Q: How does a small helical binder grip a site where greasy side chains lie among charged and polar ones? It has to cover the former without leaving the latter buried and unpaired. The target is a glycosyl transferase family 3 N-terminal domain-containing protein from Flavobacteriaceae.

Target: MDTHSNILKYKHLGIYTQNENVVYMREDCHVCISEGFEALTRIRISNANKSIVASLNVLNSDILLPNEIGLSDAAAKKLNVSPNDTLYVSHLEPIESLSHVRAKIYNQKLDYSAFNEIITDIVEGDYSNIHLSAFITACAGDRLDIDEISDLTKAMIASVSK

Starting minibinder: DKDKFEQLGELLIAFIKELEKLVEEVENEVSDKIKEAYKEFRKALISYQEQVMKYPFTKDFSEFKEAFQEFLLAALKFLQAMKEYKNQ

The predicted pose of the binder on its target:
Amino acid sequence: MDTHSNILKYKHLGIYTQNENVVYMREDCHVCISEGFEALTRIRISNANKSIVASLNVLNSDILLPNEIGLSDAAAKKLNVSPNDTLYVSHLEPIESLSHVRAKIYNQKLDYSAFNEIITDIVEGDYSNIHLSAFITACAGDRLDIDEISDLTKAMIASVSK
Amino acid sequence: DKDKFEQLGELLIAFIKELEKLVEEVENEVSDKIKEAYKEFRKALISYQEQVMKYPFTKDFSEFKEAFQEFLLAALKFLQAMKEYKNQ
């Protein structure tokens, strides 16, 4: 995947967010415009060695130049960036296990492998609260049979066991 | 059907014991948030295990499903909390 066309120069802002990964970009930033990024969406920020997921805050002020990108202190620490480093911006990859959640919403029977994929992605933090709510709702009431309850239970146990 | 519930009940009993050992190994290193998530998870897990053992006799599907749903929610919260601990 080619993400090199979406590059910005890191500017240190010194913004404390208690461990929240936040990214700051100008409203008139070429990357924001060309990619159609919207405020409060989650996006991927990366350098040569590392990547993180951060929530986008769009700015209308001169605290950043149009070719600059800011990070909360928590995000900057995780990427280990220095001022003027080049950072790459990209859309998040699709969460493949969400196809299983959709299948369950349509009352399809899932097997252990499908539940294991869902649980793995949840534990890794890939699911938003909306995705989690959809999964829990898909499993509510009479939507799971005994085989599915057993398989989901086993997937949960496997994830706890490290 | 009866064999499936028996097997699941045995799995849950073994898991409760394994979970207690895991938490004891890390209890001095984990935050209060993780300890609270563990308490809720263990409570829901025991309740779910009890319903698994009772269901073949009571046939009370409503109580069984409610216990499973509480177990599912509590387990997901605990798993996410433990992942954050392991990544630090």

A: The structures and every shift in binding discussed here are computed predictions, unconfirmed by measurement. The binder meets the target mainly through its first and third helices. It has 88 residues, and every residue mentioned with a number above 100 is the target's.

Q: Binder Phe15 rests on Ile157 and Val160, Tyr48 in helix 2 hydrogen-bonds to Thr153, and Lys83 lies against Val123 and Glu124. True or false: Phe15Tyr/Tyr48His/Lys83Val would cost some binding.

A: True, and the predicted loss is large. Tyr15 keeps both partners, but His48 hardly reaches Thr153 and Val83 loses Glu124. The missing hydrogen bond may matter, though the three mutations cannot be separated.

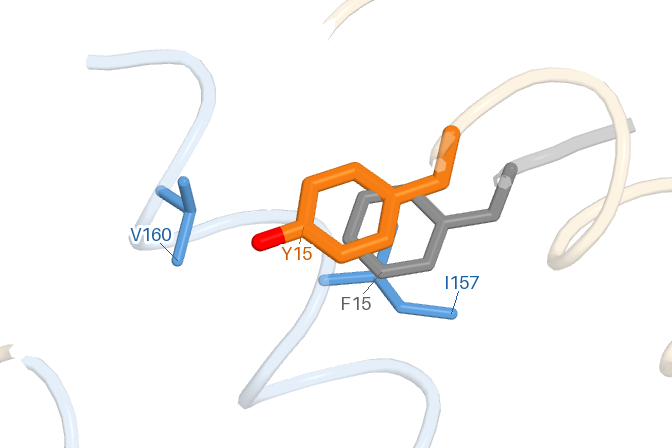
Phe15Tyr beside Ile157 and Val160, with the old side chain gray, the new one orange and target residues blue. In every panel, a dashed line is a polar contact in that particular model; the text counts only contacts that most of the models share.

Q: In helix 1, Leu11 touches Lys154 and Ile157, and Leu19 grazes Val160; in helix 3, Lys86 grazes Lys162. Would Leu11Ile/Leu19Phe/Lys86Leu hurt the grip?

A: Yes, it is predicted to weaken binding greatly. Phe19 settles on Val160, but Ile11 loses Ile157 and Leu86 has no lasting partner. Isoleucine branches close to the backbone, which may suit this helical position poorly.

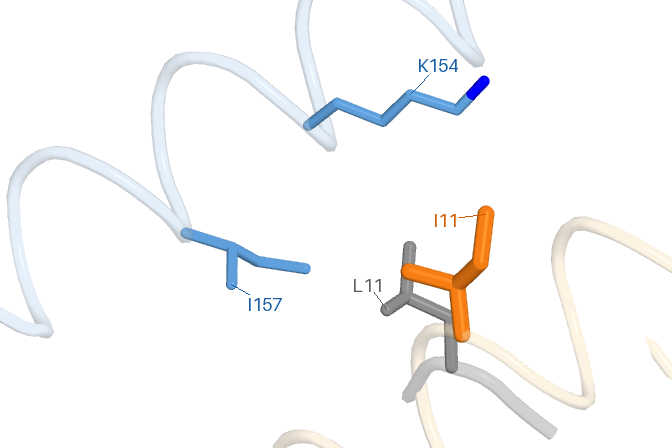
Leu11Ile with target Lys154 and Ile157.

Q: Leu22 skims Val160. In helix 3, Leu72 contacts Leu152 and Met156, and Leu76 contacts Ile122, Ile136 and Met156. Will the target be bound less tightly after Leu22Arg/Leu72Trp/Leu76Phe?

A: Yes, less tightly, by prediction. Arg22 hydrogen-bonds to the Val160 backbone and both rings reach Phe135, yet binder Phe71 leaves Thr153. The added bulk may disturb how the helix sits.

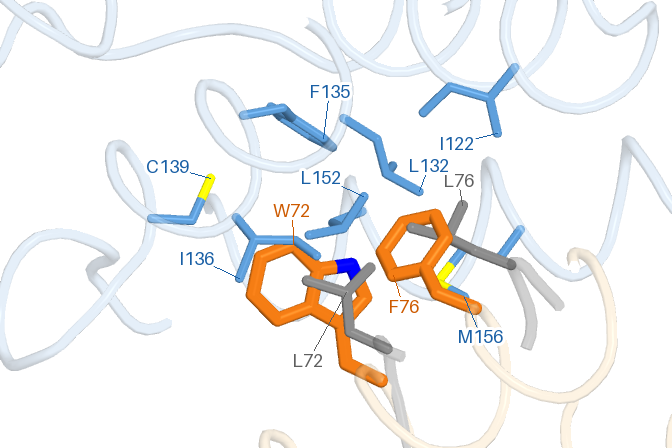
Leu72Trp and Leu76Phe among target residues including Ile122, Phe135, Ile136 and Met156.

Q: Lys65 hydrogen-bonds to the Gly141 backbone and leans on Ile149, Leu73 brushes Ile136, and Leu11 covers Lys154 and Ile157. Is binding worse or better with Leu11Glu/Lys65Leu/Leu73Ile?

A: Neither; predicted binding is about the same, and the starting design stays. Glu11 only grazes Lys154, Leu65 meets Asp142, and Ile73 sits against Ile136. New packing may offset what is lost.

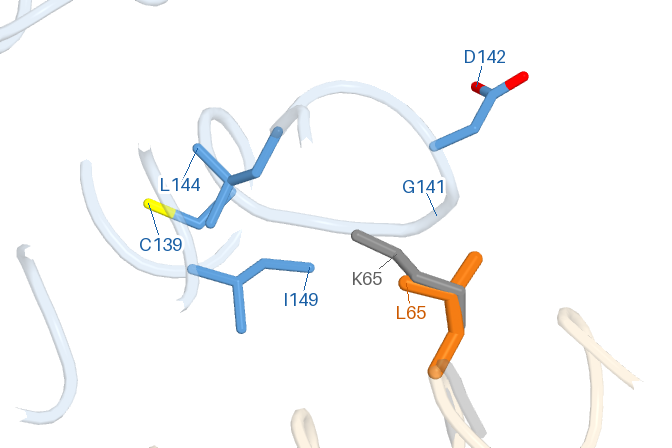
Lys65Leu near target Gly141, Asp142 and Ile149.

Q: With Leu11 on Lys154 and Ile157, Leu22 just reaching Val160, and Lys83 on Val123 and Glu124, predict how Leu11Tyr/Leu22Gln/Lys83Asp shifts affinity.

A: Downward; affinity is expected to drop. Tyr11 keeps its partners, Gln22 has none, and Asp83 scarcely meets Val123. A short acid near Glu124 plausibly brings repulsion and sacrifices packing.

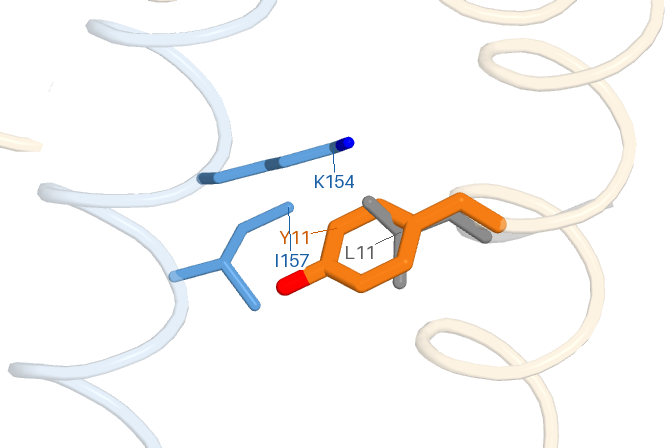
Leu11Tyr with target Lys154 and Ile157.

Q: Late in helix 3, Gln80 touches Ile122, near Lys83 on Val123 and Glu124. Can the Gln80Arg/Lys83Arg mutant out-bind the best design so far?

A: Yes, it is predicted to, and both mutations carry forward. Arg80 hydrogen-bonds to Asn129 and lies along Leu132, while Arg83 rests on Glu124 and Gly125. Arginine's long stem and hydrogen-bonding tip seem to suit this mixed surface.

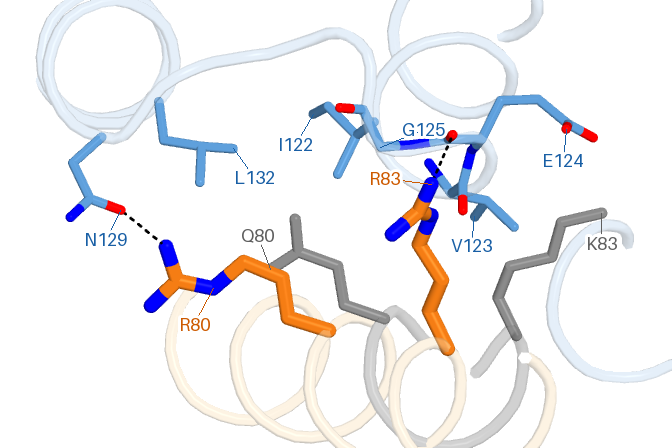
Gln80Arg and Lys83Arg with target residues including Glu124, Gly125, Asn129 and Leu132.

Q: In that design, Glu18 in helix 1 hydrogen-bonds to Ser161, and Arg80 holds Asn129 and Leu132. True or false: Glu18Asp/Arg80Glu would cost some binding.

A: True, the predictions show a loss. Neither replacement keeps a stable contact. Both are shorter and position 80 reverses charge, so reach or charge could be responsible.

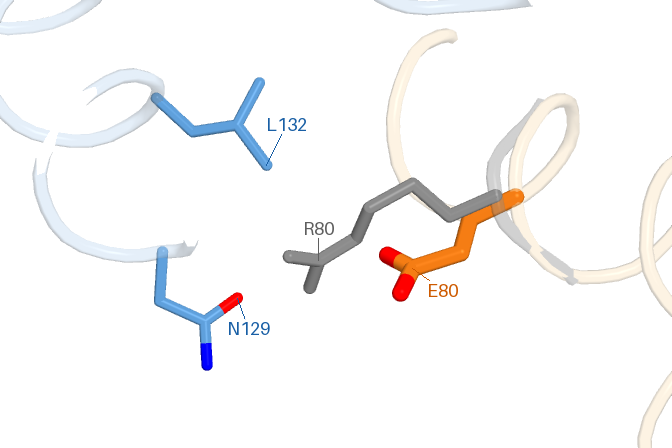
Arg80Glu with target Asn129 and Leu132.

Q: Leu79 in helix 3 nestles among Val123, Met156 and Val160, and Leu11 still meets Lys154 and Ile157. Would Leu11Phe/Leu79Tyr hurt the grip?

A: Yes, modelled binding weakens. Phe11 keeps its partners, while Tyr79 hydrogen-bonds to the Met156 backbone but loses Val123. A rigid, polar-tipped ring may fit this greasy patch less well.

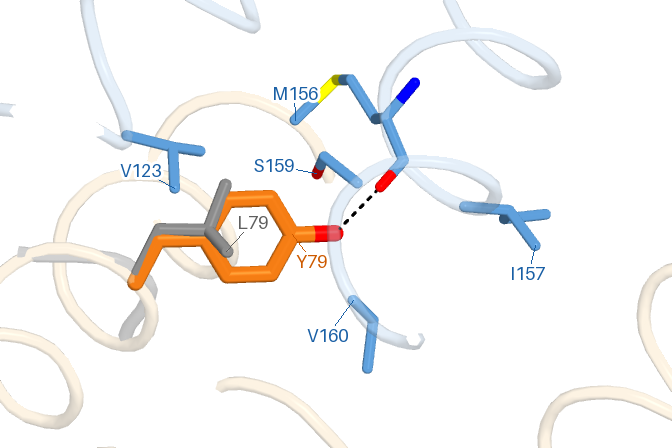
Leu79Tyr near target Val123, Met156 and Val160.

Q: Phe15 covers Ile157 and Val160, Ala75 skims Met156, and Arg83 meets Glu124 and Gly125. Will the target be bound less tightly after Phe15Leu/Ala75Val/Arg83Glu?

A: Yes, that is the prediction. Leu15 keeps both partners and Val75 engages Met156, but binder Leu76 loses Met156 and Glu83 loses Glu124. Repulsion between those two acids may contribute.

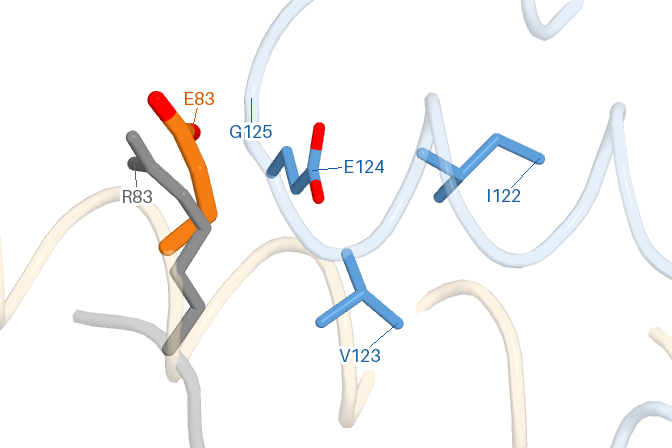
Arg83Glu near target Val123, Glu124 and Gly125.

Q: Given Phe15 on Ile157 and Val160, and Glu18 bonded to Ser161, is binding worse or better with Phe15Lys/Glu18Leu?

A: Worse, as computed. Lys15 hydrogen-bonds to Ser161 and the Ile157 backbone but leaves Val160, and Leu18 only brushes Ser161. Those bonds may not repay the loss of the ring's nonpolar cover.

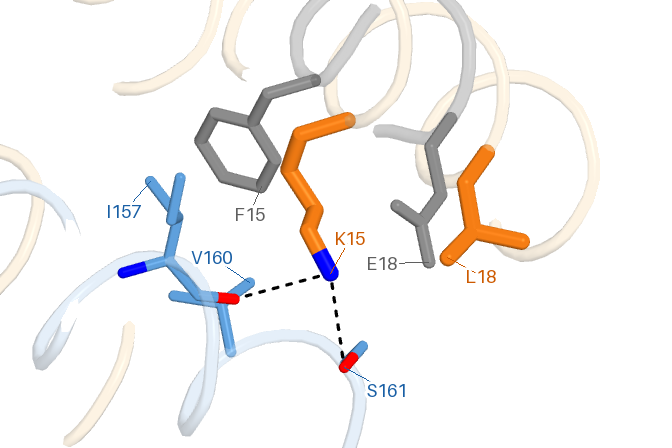
Phe15Lys and Glu18Leu with target Ile157, Val160 and Ser161.

Q: Phe15 has those same contacts, while in helix 3 Phe61 grazes Leu144 and Gln69 hydrogen-bonds to the Cys139 backbone. Which way does Phe15Lys/Phe61Asn/Gln69Arg shift affinity?

A: Downward, by prediction. Lys15 makes the same bonds as before, and Asn61 and Arg69 find no regular partner. Losing the Phe15 ring is again a plausible cause, though not an isolated one.

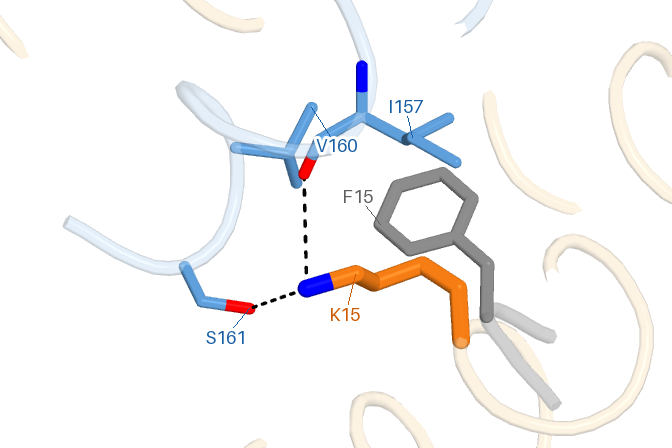
Phe15Lys with target Ile157, Val160 and Ser161.

Q: Leu22Gln/Gln69Lys alters a glancing contact with Val160 and the residue bonded to Cys139. Can this mutant out-bind the best design so far?

A: No, it is predicted to fall short. Gln22 still skims Val160, while Lys69 makes no lasting contact. Giving up the backbone bond with nothing in return may explain it.

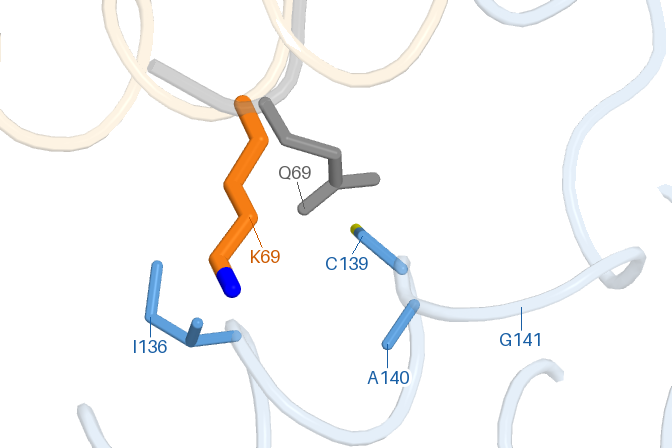
Gln69Lys near target Ile136 and Cys139.

Q: Leu8 in helix 1 and Phe71 in helix 3 both press on Thr153, with Leu11 on Lys154 and Ile157. True or false: Leu8Glu/Leu11Ala/Phe71Tyr would cost some binding.

A: True, with a large predicted loss. Glu8 stays on Thr153 and hydrogen-bonds to Ser150, Ala11 hardly reaches Ile157, and Tyr71 moves to Met156. Partly burying a charge while thinning the nonpolar cover is probably costly.

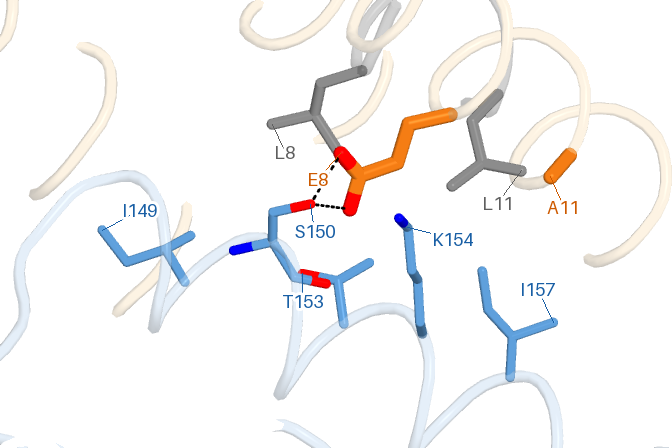
Leu8Glu and Leu11Ala near target Ser150, Thr153, Lys154 and Ile157.

Q: Leu72 contacts Leu152 and Met156; Leu79 contacts Val123, Met156 and Val160; Arg83 contacts Glu124 and Gly125. Would Leu72Glu/Leu79Met/Arg83Ala hurt the grip?

A: Yes, weaker binding is expected. Met79 adds Ile119, but Glu72 loses Leu152 and Ala83 makes only faint contacts. An acid on a greasy surface and a truncated position 83 are the likelier costs.

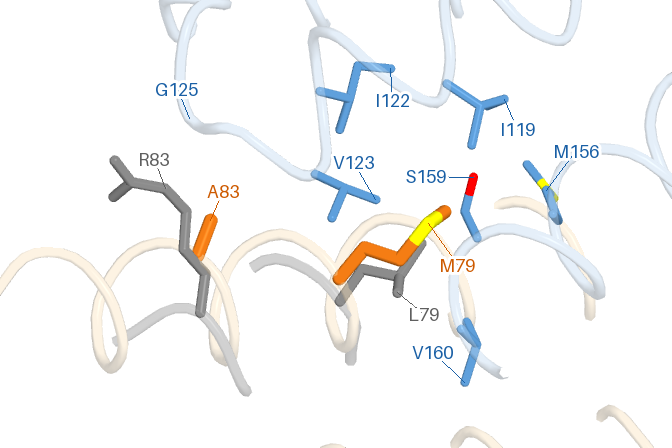
Leu79Met and Arg83Ala near target Ile119, Val123, Gly125 and Met156.

Q: Ala75 skims Met156, Leu76 meets Ile122, Ile136 and Met156, and Arg80 holds Asn129 and Leu132. Will the target be bound less tightly after Ala75Arg/Leu76Val/Arg80Met?

A: Yes, less tightly in the model. Arg75 hydrogen-bonds to Ser159, but Val76 trades Ile122 and Met156 for Leu132, and Met80 loses the Asn129 bond. Those losses may outweigh the gain.

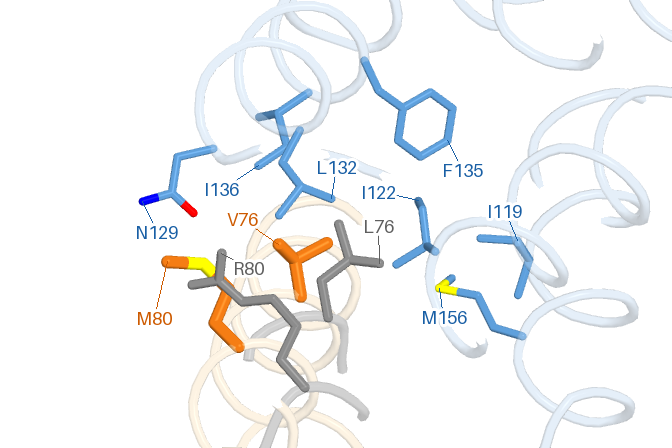
Leu76Val and Arg80Met near target Ile122, Asn129, Leu132 and Ile136.

Q: Glu29 in helix 1 has no settled target contact, and Arg83 lies on Glu124 and Gly125. Is binding worse or better with Glu29Arg/Arg83Lys?

A: Neither; it is predicted to be about unchanged, and the mutant is not kept. Lys83 touches Val123 and forms a salt bridge with Glu124. Either positive residue seems to serve, hinting that Arg80 matters more in the earlier gain.

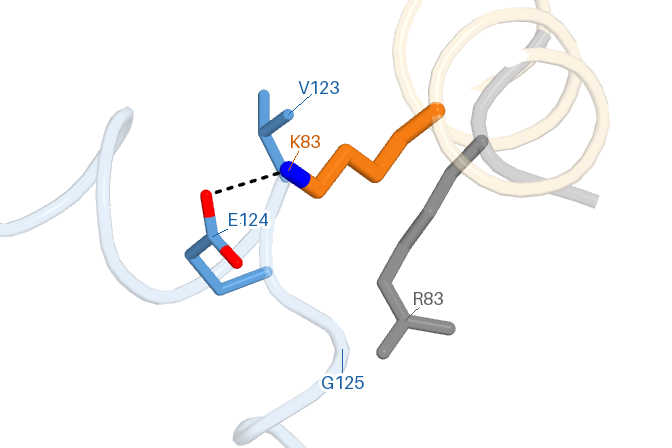
Arg83Lys with target Val123, Glu124 and Gly125.

Q: Phe68 in helix 3 spans Leu144, Ile149 and Leu152, while Phe61 brushes Leu144. Predict how Phe61Leu/Phe68Met shifts affinity.

A: Sharply downward, as computed. Met68 retains only Leu144, Leu61 grazes Asp142, and binder Lys65 loses a salt bridge to Asp142. The broad ring at 68 probably fills this nonpolar cluster better than a slender chain.

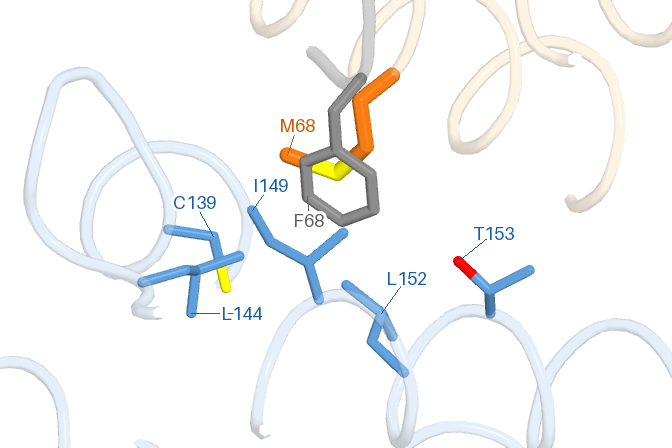
Phe68Met near target Leu144, Ile149 and Leu152.

Q: Ser47 in helix 2 has no regular target partner, Gln69 bonds to the Cys139 backbone, and Leu79 meets Val123, Met156 and Val160. Can Ser47Ile/Gln69His/Leu79Met out-bind the best design so far?

A: Yes, by prediction it can, and all three mutations are kept. Met79 exchanges Met156 for Ile119, His69 loses the bond and merely brushes Ile136, and Ile47 stays off the target. Methionine's reach may help, but it also appears in a losing mutant, and the contacts do not settle the cause.

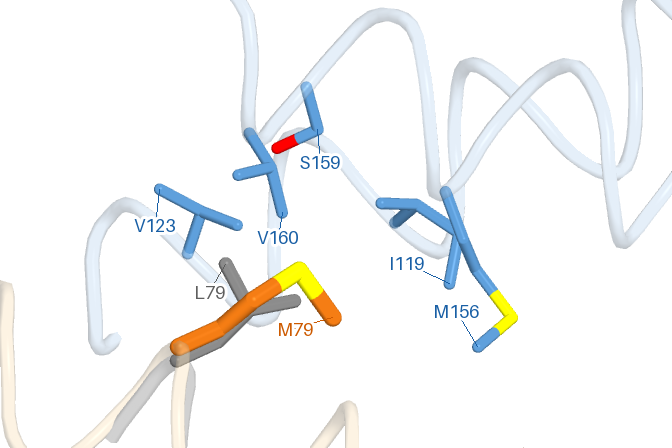
Leu79Met near target Ile119, Val123, Met156 and Val160.

Q: Which design is best overall?

A: The one carrying Ser47Ile/Gln69His/Leu79Met/Gln80Arg/Lys83Arg, which is predicted to bind better than the start and has a confidently modelled interface.

Final design: DKDKFEQLGELLIAFIKELEKLVEEVENEVSDKIKEAYKEFRKALIIYQEQVMKYPFTKDFSEFKEAFHEFLLAALKFMRAMREYKNQ

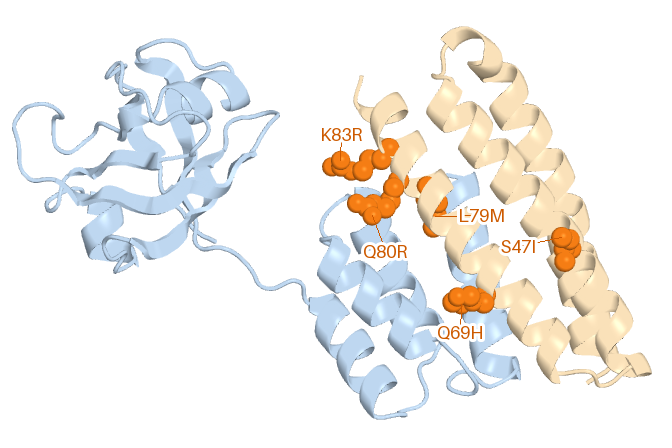
The final complex, with the target pale blue, the binder pale orange and side chains that differ from the start as orange spheres.

Q: What does this target want from a binder?

A: The predictions favor a continuous nonpolar face: aromatic rings at 68 against Leu144, Ile149 and Leu152 and at 15 against Ile157 and Val160, leucines at 72 and 76, and a flexible nonpolar chain at 79. Leu8, Phe71 and the hydrogen-bonding Tyr48 surround Thr153. At the edges they favor long polar side chains: Arg80 for Asn129, Glu18 for Ser161, and arginine or lysine at 83 beside Glu124.

They disfavor mutants with charges at 8, 15 or 72, acids at 80 or 83, or bulky rings at 72, 76 and 79, and an extra hydrogen bond does not make up for disrupted packing in these mutants. Because every mutant combines mutations, each preference for a single position remains an inference.